The surface that this antibody Fv covered on its target, a DUF7661 family protein from Enterobacterales, was made up of an extended loop, the strands and turn beside it, and one helical face. It mixed charged side chains with aliphatic and aromatic ones. All structures and binding outcomes here were computed, and none was tested by experiment.

Target sequence: MMVFNVFGRTIGVKAAESGWKLYRVDLTENKHSPLRGYVIPPDVELNDLTQWLDDIFHEMATAENSEVKHLK

Starting Fv: VH: QVQLQQSGAELMKPGASVKISCKATGYTYTSSIIEWVKQRPGHGLEWIGEIDLGDGDTHYNEKFKGKATFTADKSSNTAYMQLSSLTSEDSAVYYCARKGVYGYLNAFYWGQGTSVTVSS VL: DIKMTQSPSSMYASLGERVTITCKASQDDFSVFNWFQQKPGKSPKTLIYRKSRLEDGVPSRFSGSGSGQDYSLTISSLEYEDMGIYYCLQISSEESTFGSGTKLEIK

Predicted complex (target, then binder):
């Protein structure tokens, strides 16, 4: 599972046959829960995931948390 | 044009089980996640749960755990819902719906509904 | 635990009126919020998805808005074809919750 910082929130992304599935991730507890309202289309390339997350969640951006970053 | 075709109406006795099918047809790039929804006569919509046709992953409304069971046949793009231990409260129209996913598309595409009647 | 309050449960309105239907939902930054219309004997039809996005083929007189816990569906100028029952839906990580519905009738 790839992990991103999305405007200060930790989001996991996992490939699945229906598309890329999203998870809210707690790195301290090593736990995750599904974000069921969101599936990234399966033809989106790995290198494009950061831009997709930015576009969808852009309303969450603040001055203190202005970017989407791939963590691991 | 994506279509969801549900199995026909069922007349059932109390205590029996019923299995409803939902087949996705048409040419599409939409998601393989199927939602199940209950509507009793004179009542609103109630979410039962969902299944991913691709990997079999399921999520259930807690109220329906033990009542509803989802399965899928990936090769035929068909989802199934089994309702067990039927009572009169299970008499309803049951809808399947396909959740659109391509980034910004979370619209639902609804099946025609399956009427289940549990008679005394 | 009921997490959704939809108002009103029913209403009468005149042609050309502005109609607003509201849902108070659970606070969840990652939830998705949809609106549906259902006419008698028919399957529900998607009107609005992701809070404010209009489904293809839905007239522009329909709009959705909201933030936090408060969401609304607005019909800017009511038409006869708008009679029916309206439902909101919140999709969260654990479950999806429909509103109880609003029956809209025209005088």
């Amino acid at each position: 599972m790839m992990v991103f910082n999305v405007f200060g929130r930790t989001i996991g992304v996992k490939a699945a046959e229906s598309g890329w599935k999203l998870y809210r991730v707690d790195l301290t507890e090593n736990k995750h829960s599904p974000l069921r309202g969101y599936v990234i289309p399966p033809d989106v390339e790995l290198n494009d995931l950061t831009q997709w997350l930015d576009d969808i969640f852009h309303e969450m951006a603040t001055a203190e948390n202005s970017e989407v970053k791939h963590l691991k | 044009q994506v279509q969801l075709q549900q199995s026909g109406a069922e007349l059932m006795k109390p205590g029996a089980s019923v299995k409803i099918s939902c087949k996705a047809t048409g040419y599409t790039y939409t998601s393989s996640i199927i939602e199940w929804v209950k509507q009793r006569p004179g009542h609103g919509l109630e979410w039962i749960g969902e299944i991913d046709l691709g990997d079999g992953d399921t999520h259930y409304n807690e109220k329906f755990k033990g009542k509803a069971t989802f399965t899928a046949d990936k090769s035929s793009n068909t989802a199934y819902m089994q309702l067990s231990s039927l009572t009169s409260e299970d008499s309803a129209v049951y809808y399947c719906a396909r959740k659109g996913v391509y980034g910004y598309l979370n619209a639902f595409y609804w099946g025609q509904g399956t009427s289940v009647t549990v008679s005394s | 635990d009921i997490k959704m309050t939809q108002s009103p449960s029913s209403m009468y309105a005149s042609l050309g009126e502005r109609v607003t239907i509201t849902c108070k939902a659970s606070q969840d930054d990652f939830s998705v919020f949809n609106w549906f219309q259902q006419k008698p004997g028919k399957s529900p039809k998607t009107l609005i998805y992701r809070k404010s996005r209009l489904e293809d083929g839905v007239p522009s007189r329909f709009s959705g808005s909201g933030s936090g816990q408060d969401y609304s569906l607005t019909i800017s100028s009511l038409e006869y074809e708008d009679m029916g029952i309206y439902y909101c839906l919140q999709i969260s990580s654990e479950e999806s919750t429909f509103g109880s519905g609003t029956k809209l009738e025209i005088k």

Residues are numbered sequentially along each chain, rather than by an antibody convention. Those marked heavy or light belong to the binder. Each variant was built on, and compared with, the best design so far, called the reference.

## Variant 1: heavy L105→I

Heavy L105, in CDR-H3, had no persistent contact with the target. For the L105→I variant, the interface was predicted to bind about as before. Isoleucine found no lasting partner either, so moving the branch of this side chain probably mattered little. The starting design remained the reference.

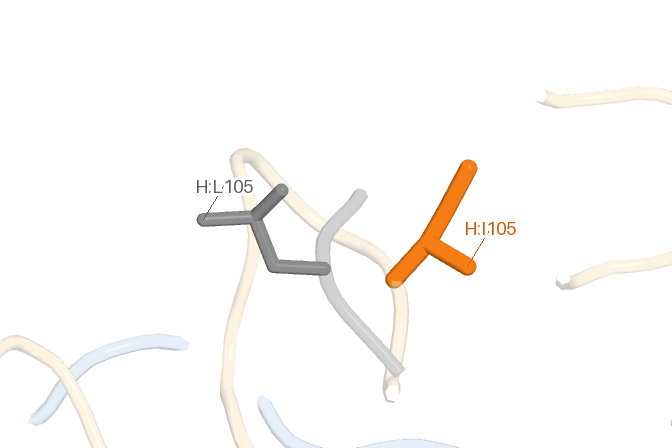
Heavy L105→I, with the old side chain in gray and the new in orange; target residues, blue in other close-ups, are too distant to be drawn. Each close-up shows one of several predicted models, with close polar atoms joined by dashes; a bond that most other predictions lack is treated as absent in the text.

## Variant 2: heavy E50→Y and light S92→R

Heavy E50, in CDR-H2, lay against target R36 and formed a salt bridge with it, while light S92, in CDR-L3, hydrogen-bonded to R36 through its backbone. For predicted binding, E50→Y with S92→R was detrimental, and both were dropped. The packing and backbone bond survived, but tyrosine could not form the salt bridge. Although heavy E35 picked one up, heavy W47 and H59 lost their packing on R36. Removing an acid and adding a base probably made this site less hospitable to arginine.

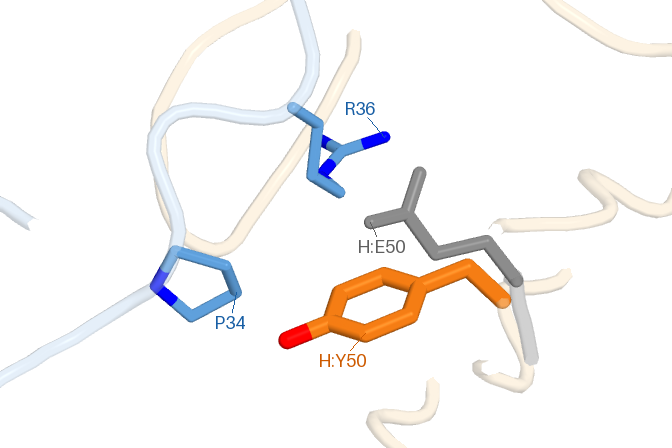
Heavy E50→Y near target P34 and R36, with the old binder overlaid on the new pose.

## Variant 3: light F30→L and S52→N

Light F30, in CDR-L1, nestled among target R9, I11, R24, L35, F57 and M60, its backbone hydrogen-bonded to Y38. Light S52, in CDR-L2, had no regular partner. The predicted consequence of F30→L and S52→N for complex formation was a gain, and the pair entered the reference. Leucine kept all those contacts except I11, while asparagine grazed target E59. The smaller, more flexible leucine may have fitted the pocket better, though this variant could not separate the two mutations.

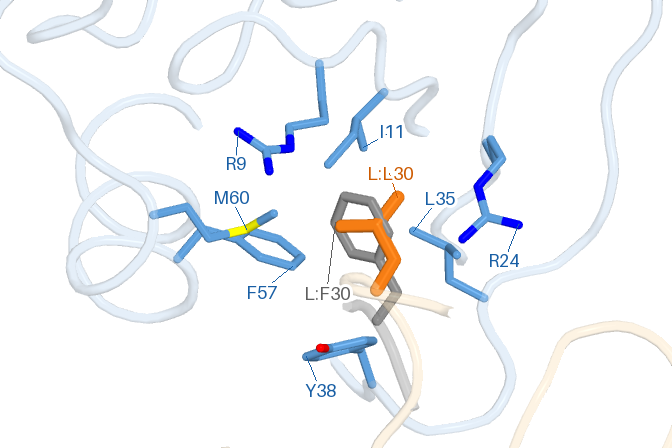
Light F30→L among target R9, I11, R24, L35, Y38, F57 and M60.

## Variant 4: heavy Y104→H and light E94→I

Heavy Y104, in CDR-H3, rested on target P41 and W52 in the reference, and light E94, in CDR-L3, brushed R36. With Y104→H and E94→I, the interface was predicted to bind worse, so neither was kept. Histidine lost hold of the target, and isoleucine remained marginal. The smaller, more polar ring perhaps covered the proline and tryptophan poorly, but the loss of an acid near R36 may also have counted.

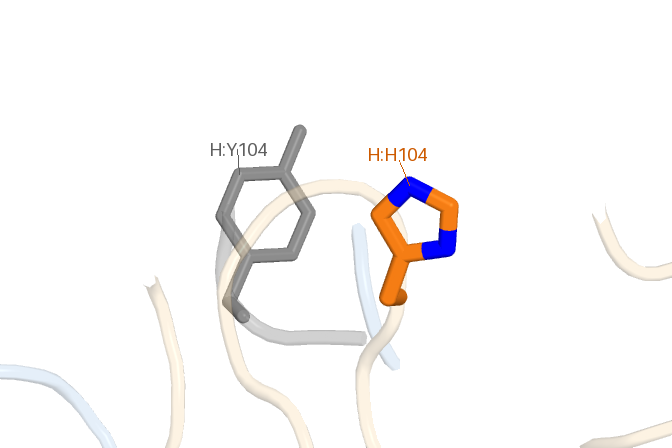
Heavy Y104→H, with the old binder overlaid on the new pose and no target residue near enough to draw.

## Variant 5: heavy V101→T

Heavy V101, in CDR-H3, leaned on target V39. For binding, V101→T was computed to be roughly neutral, and the reference stood. Threonine, similar in shape but polar, did not maintain the contact, which suggested that this hydrophobic patch contributed little here.

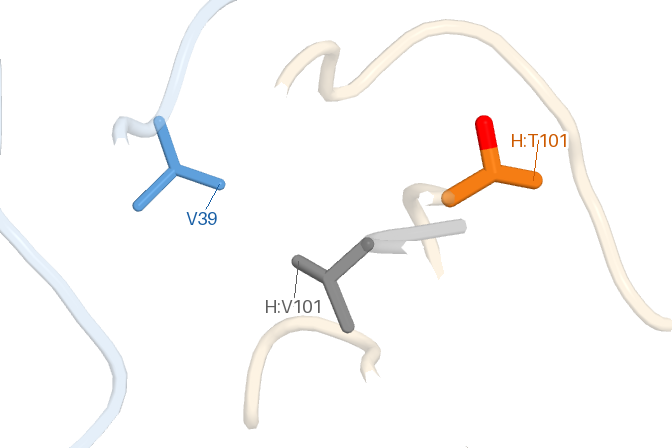
Heavy V101→T beside target V39.

## Variant 6: light K51→Y and I91→L

Light K51, in CDR-L2, formed a salt bridge with target E59, and light I91, in CDR-L3, fitted against R36 and G37. K51→Y with I91→L brought a predicted loss in complex formation and was set aside. Tyrosine offered E59 only a hydrogen bond, and leucine scarcely reached the loop. Either the weaker electrostatic pairing or the looser fit could have been responsible.

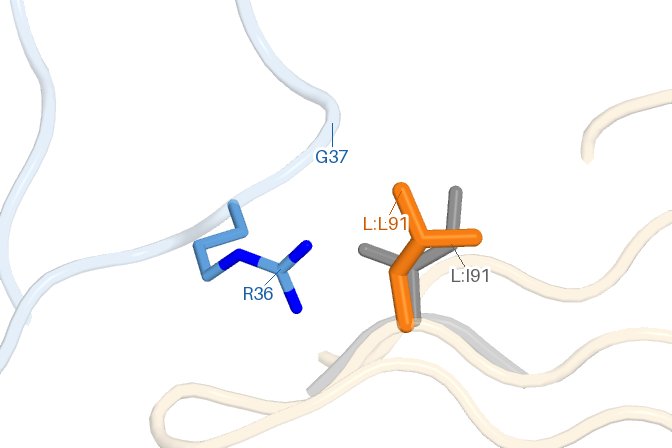
Light I91→L beside target R36 and G37.

## Variant 7: heavy N106→D and light S96→P

Heavy N106, in CDR-H3, hydrogen-bonded to the backbone of target G37, and light S96, in CDR-L3, to R36. The variant carrying N106→D and S96→P was predicted to bind far worse and was discarded. It could not be placed reliably on the target, so its contacts were unknown. Aspartate lacks asparagine's side-chain donor, and proline lacks serine's hydroxyl and constrains the backbone, so either might have disrupted recognition of the loop.

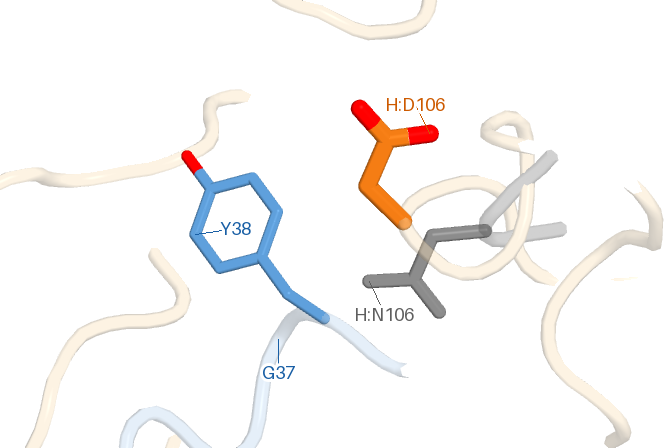
Heavy N106→D near target G37 and Y38.

## Variant 8: heavy K99→L

Heavy K99, in CDR-H3, hydrogen-bonded to the backbone of target R36, which put its positive charge close to the arginine's. For predicted binding, K99→L was beneficial, and it joined the reference. Leucine made no lasting contact with the target. Relief of like-charge repulsion probably outweighed the hydrogen bond given up.

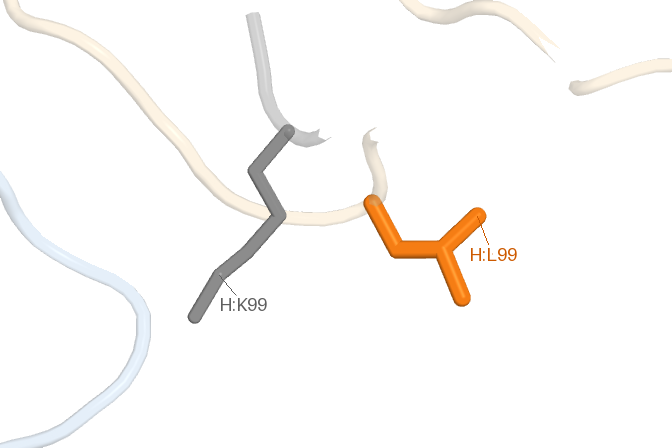
Heavy K99→L, with the old binder overlaid on the new pose and no target residue within drawing range.

## Variant 9: light V32→Y

Light V32, in CDR-L1, sat against target G37 and Y38. The modelled effect of V32→Y on complex formation was a large loss, and valine was retained. Tyrosine touched the same residues, so the contacts alone did not explain the result. Its long, rigid side chain may have been hard to accommodate so close to the loop.

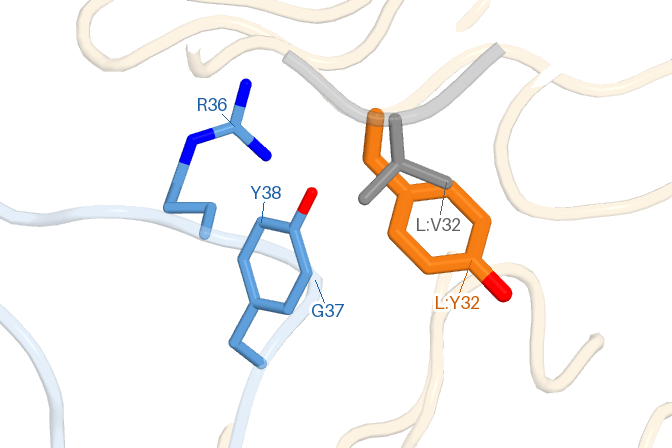
Light V32→Y beside target R36, G37 and Y38.

## Variant 10: heavy G103→D and light L30→F

Heavy G103, in CDR-H3, lightly touched target V39, P41, W52 and I56, while light L30 occupied the pocket around L35, F57 and M60. With G103→D and L30→F, weaker binding was predicted, and the reference was unchanged. Aspartate made no stable contact, and phenylalanine regained I11. A charge beside a hydrophobic patch, the bulkier pocket residue, or both may have been costly.

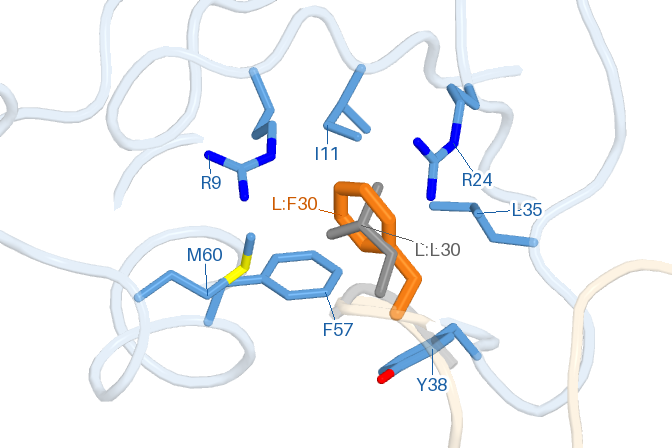
Light L30→F among target R9, I11, R24, L35, Y38, F57 and M60.

## Variant 11: heavy S31→A and light S31→D

Heavy S31, in CDR-H1, touched target S18 and hydrogen-bonded to its backbone. Light S31, in CDR-L1, skimmed Y38. For binding, heavy S31→A with light S31→D was predicted to be about neutral, and neither was adopted. Alanine lay against target P42, and aspartate formed a salt bridge with R24, while light K51 lost its bridge to E59. These exchanges apparently balanced out.

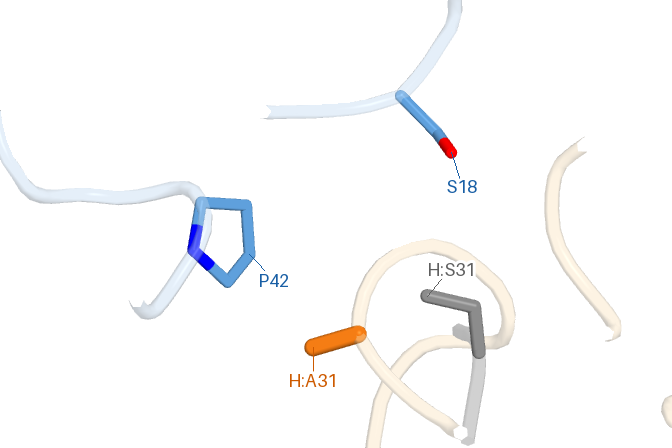
Heavy S31→A with target S18 and P42.

## Variant 12: light L30→I and N52→M

Light L30 filled its pocket, and light N52 hydrogen-bonded to target E59 in this reference. L30→I and N52→M produced a predicted loss in complex formation and were not carried forward. Neither new residue held a contact, and light D28 and D29 lost their bridges to target R24 and R9, with D29 switching to R24. Isoleucine, branched nearer the backbone, may have fitted the pocket poorly, while methionine could not replace the amide's hydrogen bond.

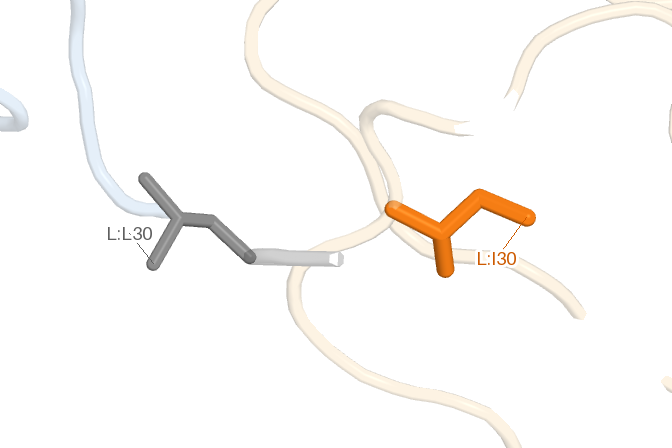
Light L30→I, with the old binder overlaid on the new pose and no target residue close enough to show.

## Variant 13: light V32→H and E94→Y

Light V32 lay on target G37 and Y38, and light E94 only just reached R36. The V32→H, E94→Y variant was predicted to bind much like the reference, which was kept. Histidine packed on Y38 and hydrogen-bonded to the G37 backbone, and tyrosine settled on target S33 and P34. Light L30, however, lost its backbone bond to Y38. A smaller ring than tyrosine's thus seemed tolerable at light position 32, although E94→Y may have masked a cost.

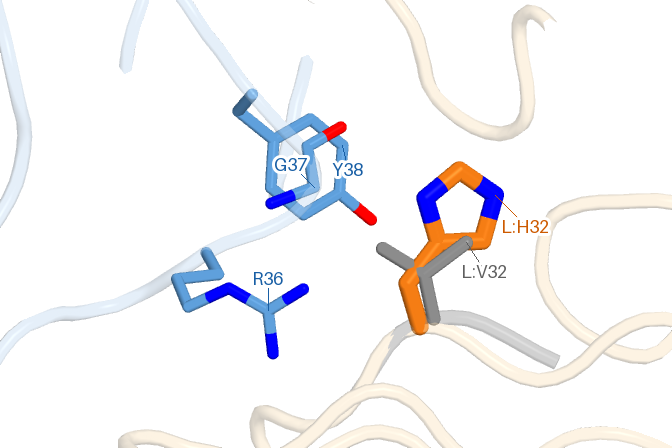
Light V32→H beside target R36, G37 and Y38.

## Variant 14: heavy Y102→G and light S92→T

Heavy Y102, in CDR-H3, packed against target V39, and light S92 made its backbone hydrogen bond to R36. For predicted binding, Y102→G with S92→T was beneficial, and this became the reference. Threonine preserved the bond, while glycine lay lightly over target V39, P41, W52 and I56. Heavy S31 now reached V39, and heavy Y29 reached P42. Removing the ring may have let the heavy chain settle closer, but neither mutation was tried alone.

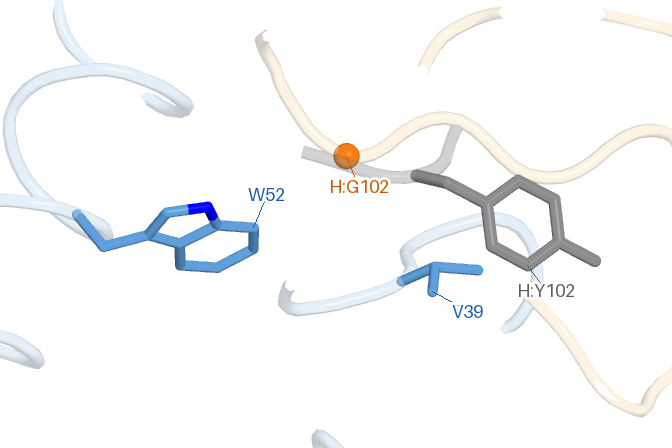
Heavy Y102→G near target V39 and W52.

## Variant 15: heavy Y104→Q and light V32→I

Heavy Y104 now rested on target P41 and hydrogen-bonded to D43, while light V32 still met G37 and Y38. The computed result of Y104→Q with V32→I was a loss in binding, and both were dropped. Glutamine, like histidine earlier, failed to keep tyrosine's contacts. Isoleucine retained valine's, but light I91 lost its packing on G37. The missing ring, crowding at the loop, or both could have contributed.

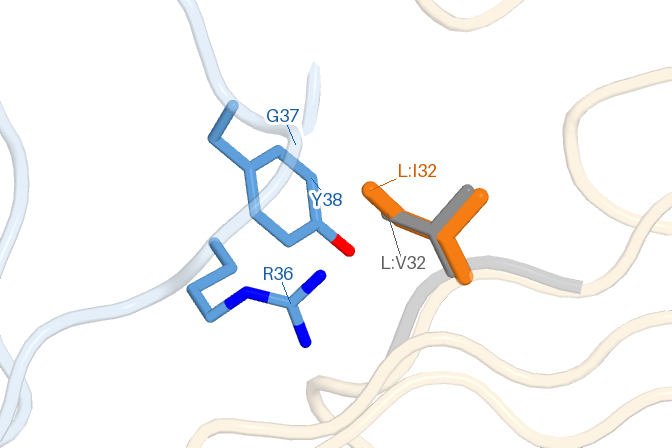
Light V32→I beside target R36, G37 and Y38.

## Variant 16: light L30→F

Light L30 still packed among target R9, R24, L35, F57 and M60. With L30→F as the only mutation, the interface was predicted to bind far worse, and leucine stayed. Phenylalanine kept these contacts and added I11, but light I91 lost contact with G37 and heavy S31 with V39. The ring may have propped the binder away from the loop. This result also supported a role for F30→L in the gain of variant 3.

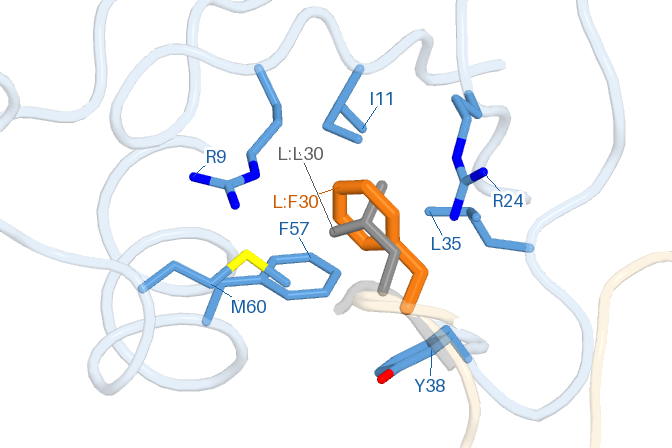
Light L30→F surrounded by target R9, I11, R24, L35, Y38, F57 and M60.

## The resulting design

The best design was variant 14, carrying heavy K99→L and Y102→G with light F30→L, S52→N and S92→T. It was predicted to bind far better than the starting Fv, with a confidently modelled interface.

Final Fv: VH: QVQLQQSGAELMKPGASVKISCKATGYTYTSSIIEWVKQRPGHGLEWIGEIDLGDGDTHYNEKFKGKATFTADKSSNTAYMQLSSLTSEDSAVYYCARLGVGGYLNAFYWGQGTSVTVSS VL: DIKMTQSPSSMYASLGERVTITCKASQDDLSVFNWFQQKPGKSPKTLIYRKNRLEDGVPSRFSGSGSGQDYSLTISSLEYEDMGIYYCLQITSEESTFGSGTKLEIK

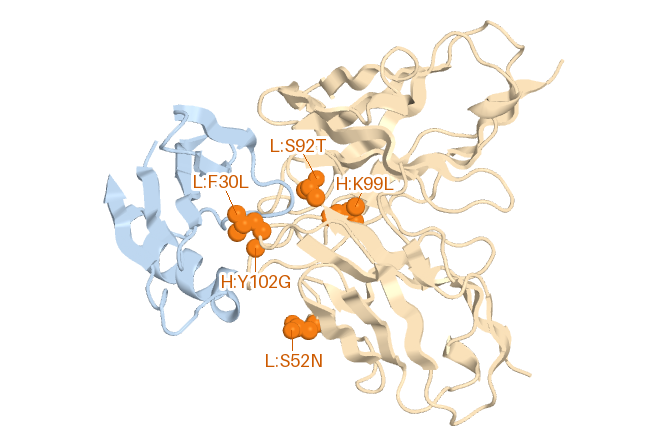
The whole final complex, with the target in pale blue, the binder in pale orange and the side chains that differ from the start as orange spheres.

## What the target favored

The predictions favored an acidic, hydrogen-bonding site around target R36. Heavy E35 and E50 supplied salt bridges, heavy W47 and light I91 packing, and light T92, E95 and S96 hydrogen bonds. Leucine was preferred to a nearby lysine at heavy position 99. Further acids met the target's other basic residues: heavy D52, D55 and D57 at K21, and light D28 and D29 at R24 and R9.

The pocket around target L35, F57 and M60 favored leucine at light position 30, even though phenylalanine touched more of it. A compact valine at light position 32 suited target G37 and Y38. In CDR-H3, the favored design had glycines at 102 and 103, backbone bonds from heavy V101 to target G37 and V39, and a tyrosine at 104 to engage P41 and D43.

The clearest things to avoid were phenylalanine at light 30, tyrosine at light 32 and added positive charge beside target R36. On the less direct evidence of paired mutations, the predictions also argued against isoleucine at light 30 and against replacing heavy E50, Y104 or N106, or light I91 or S96.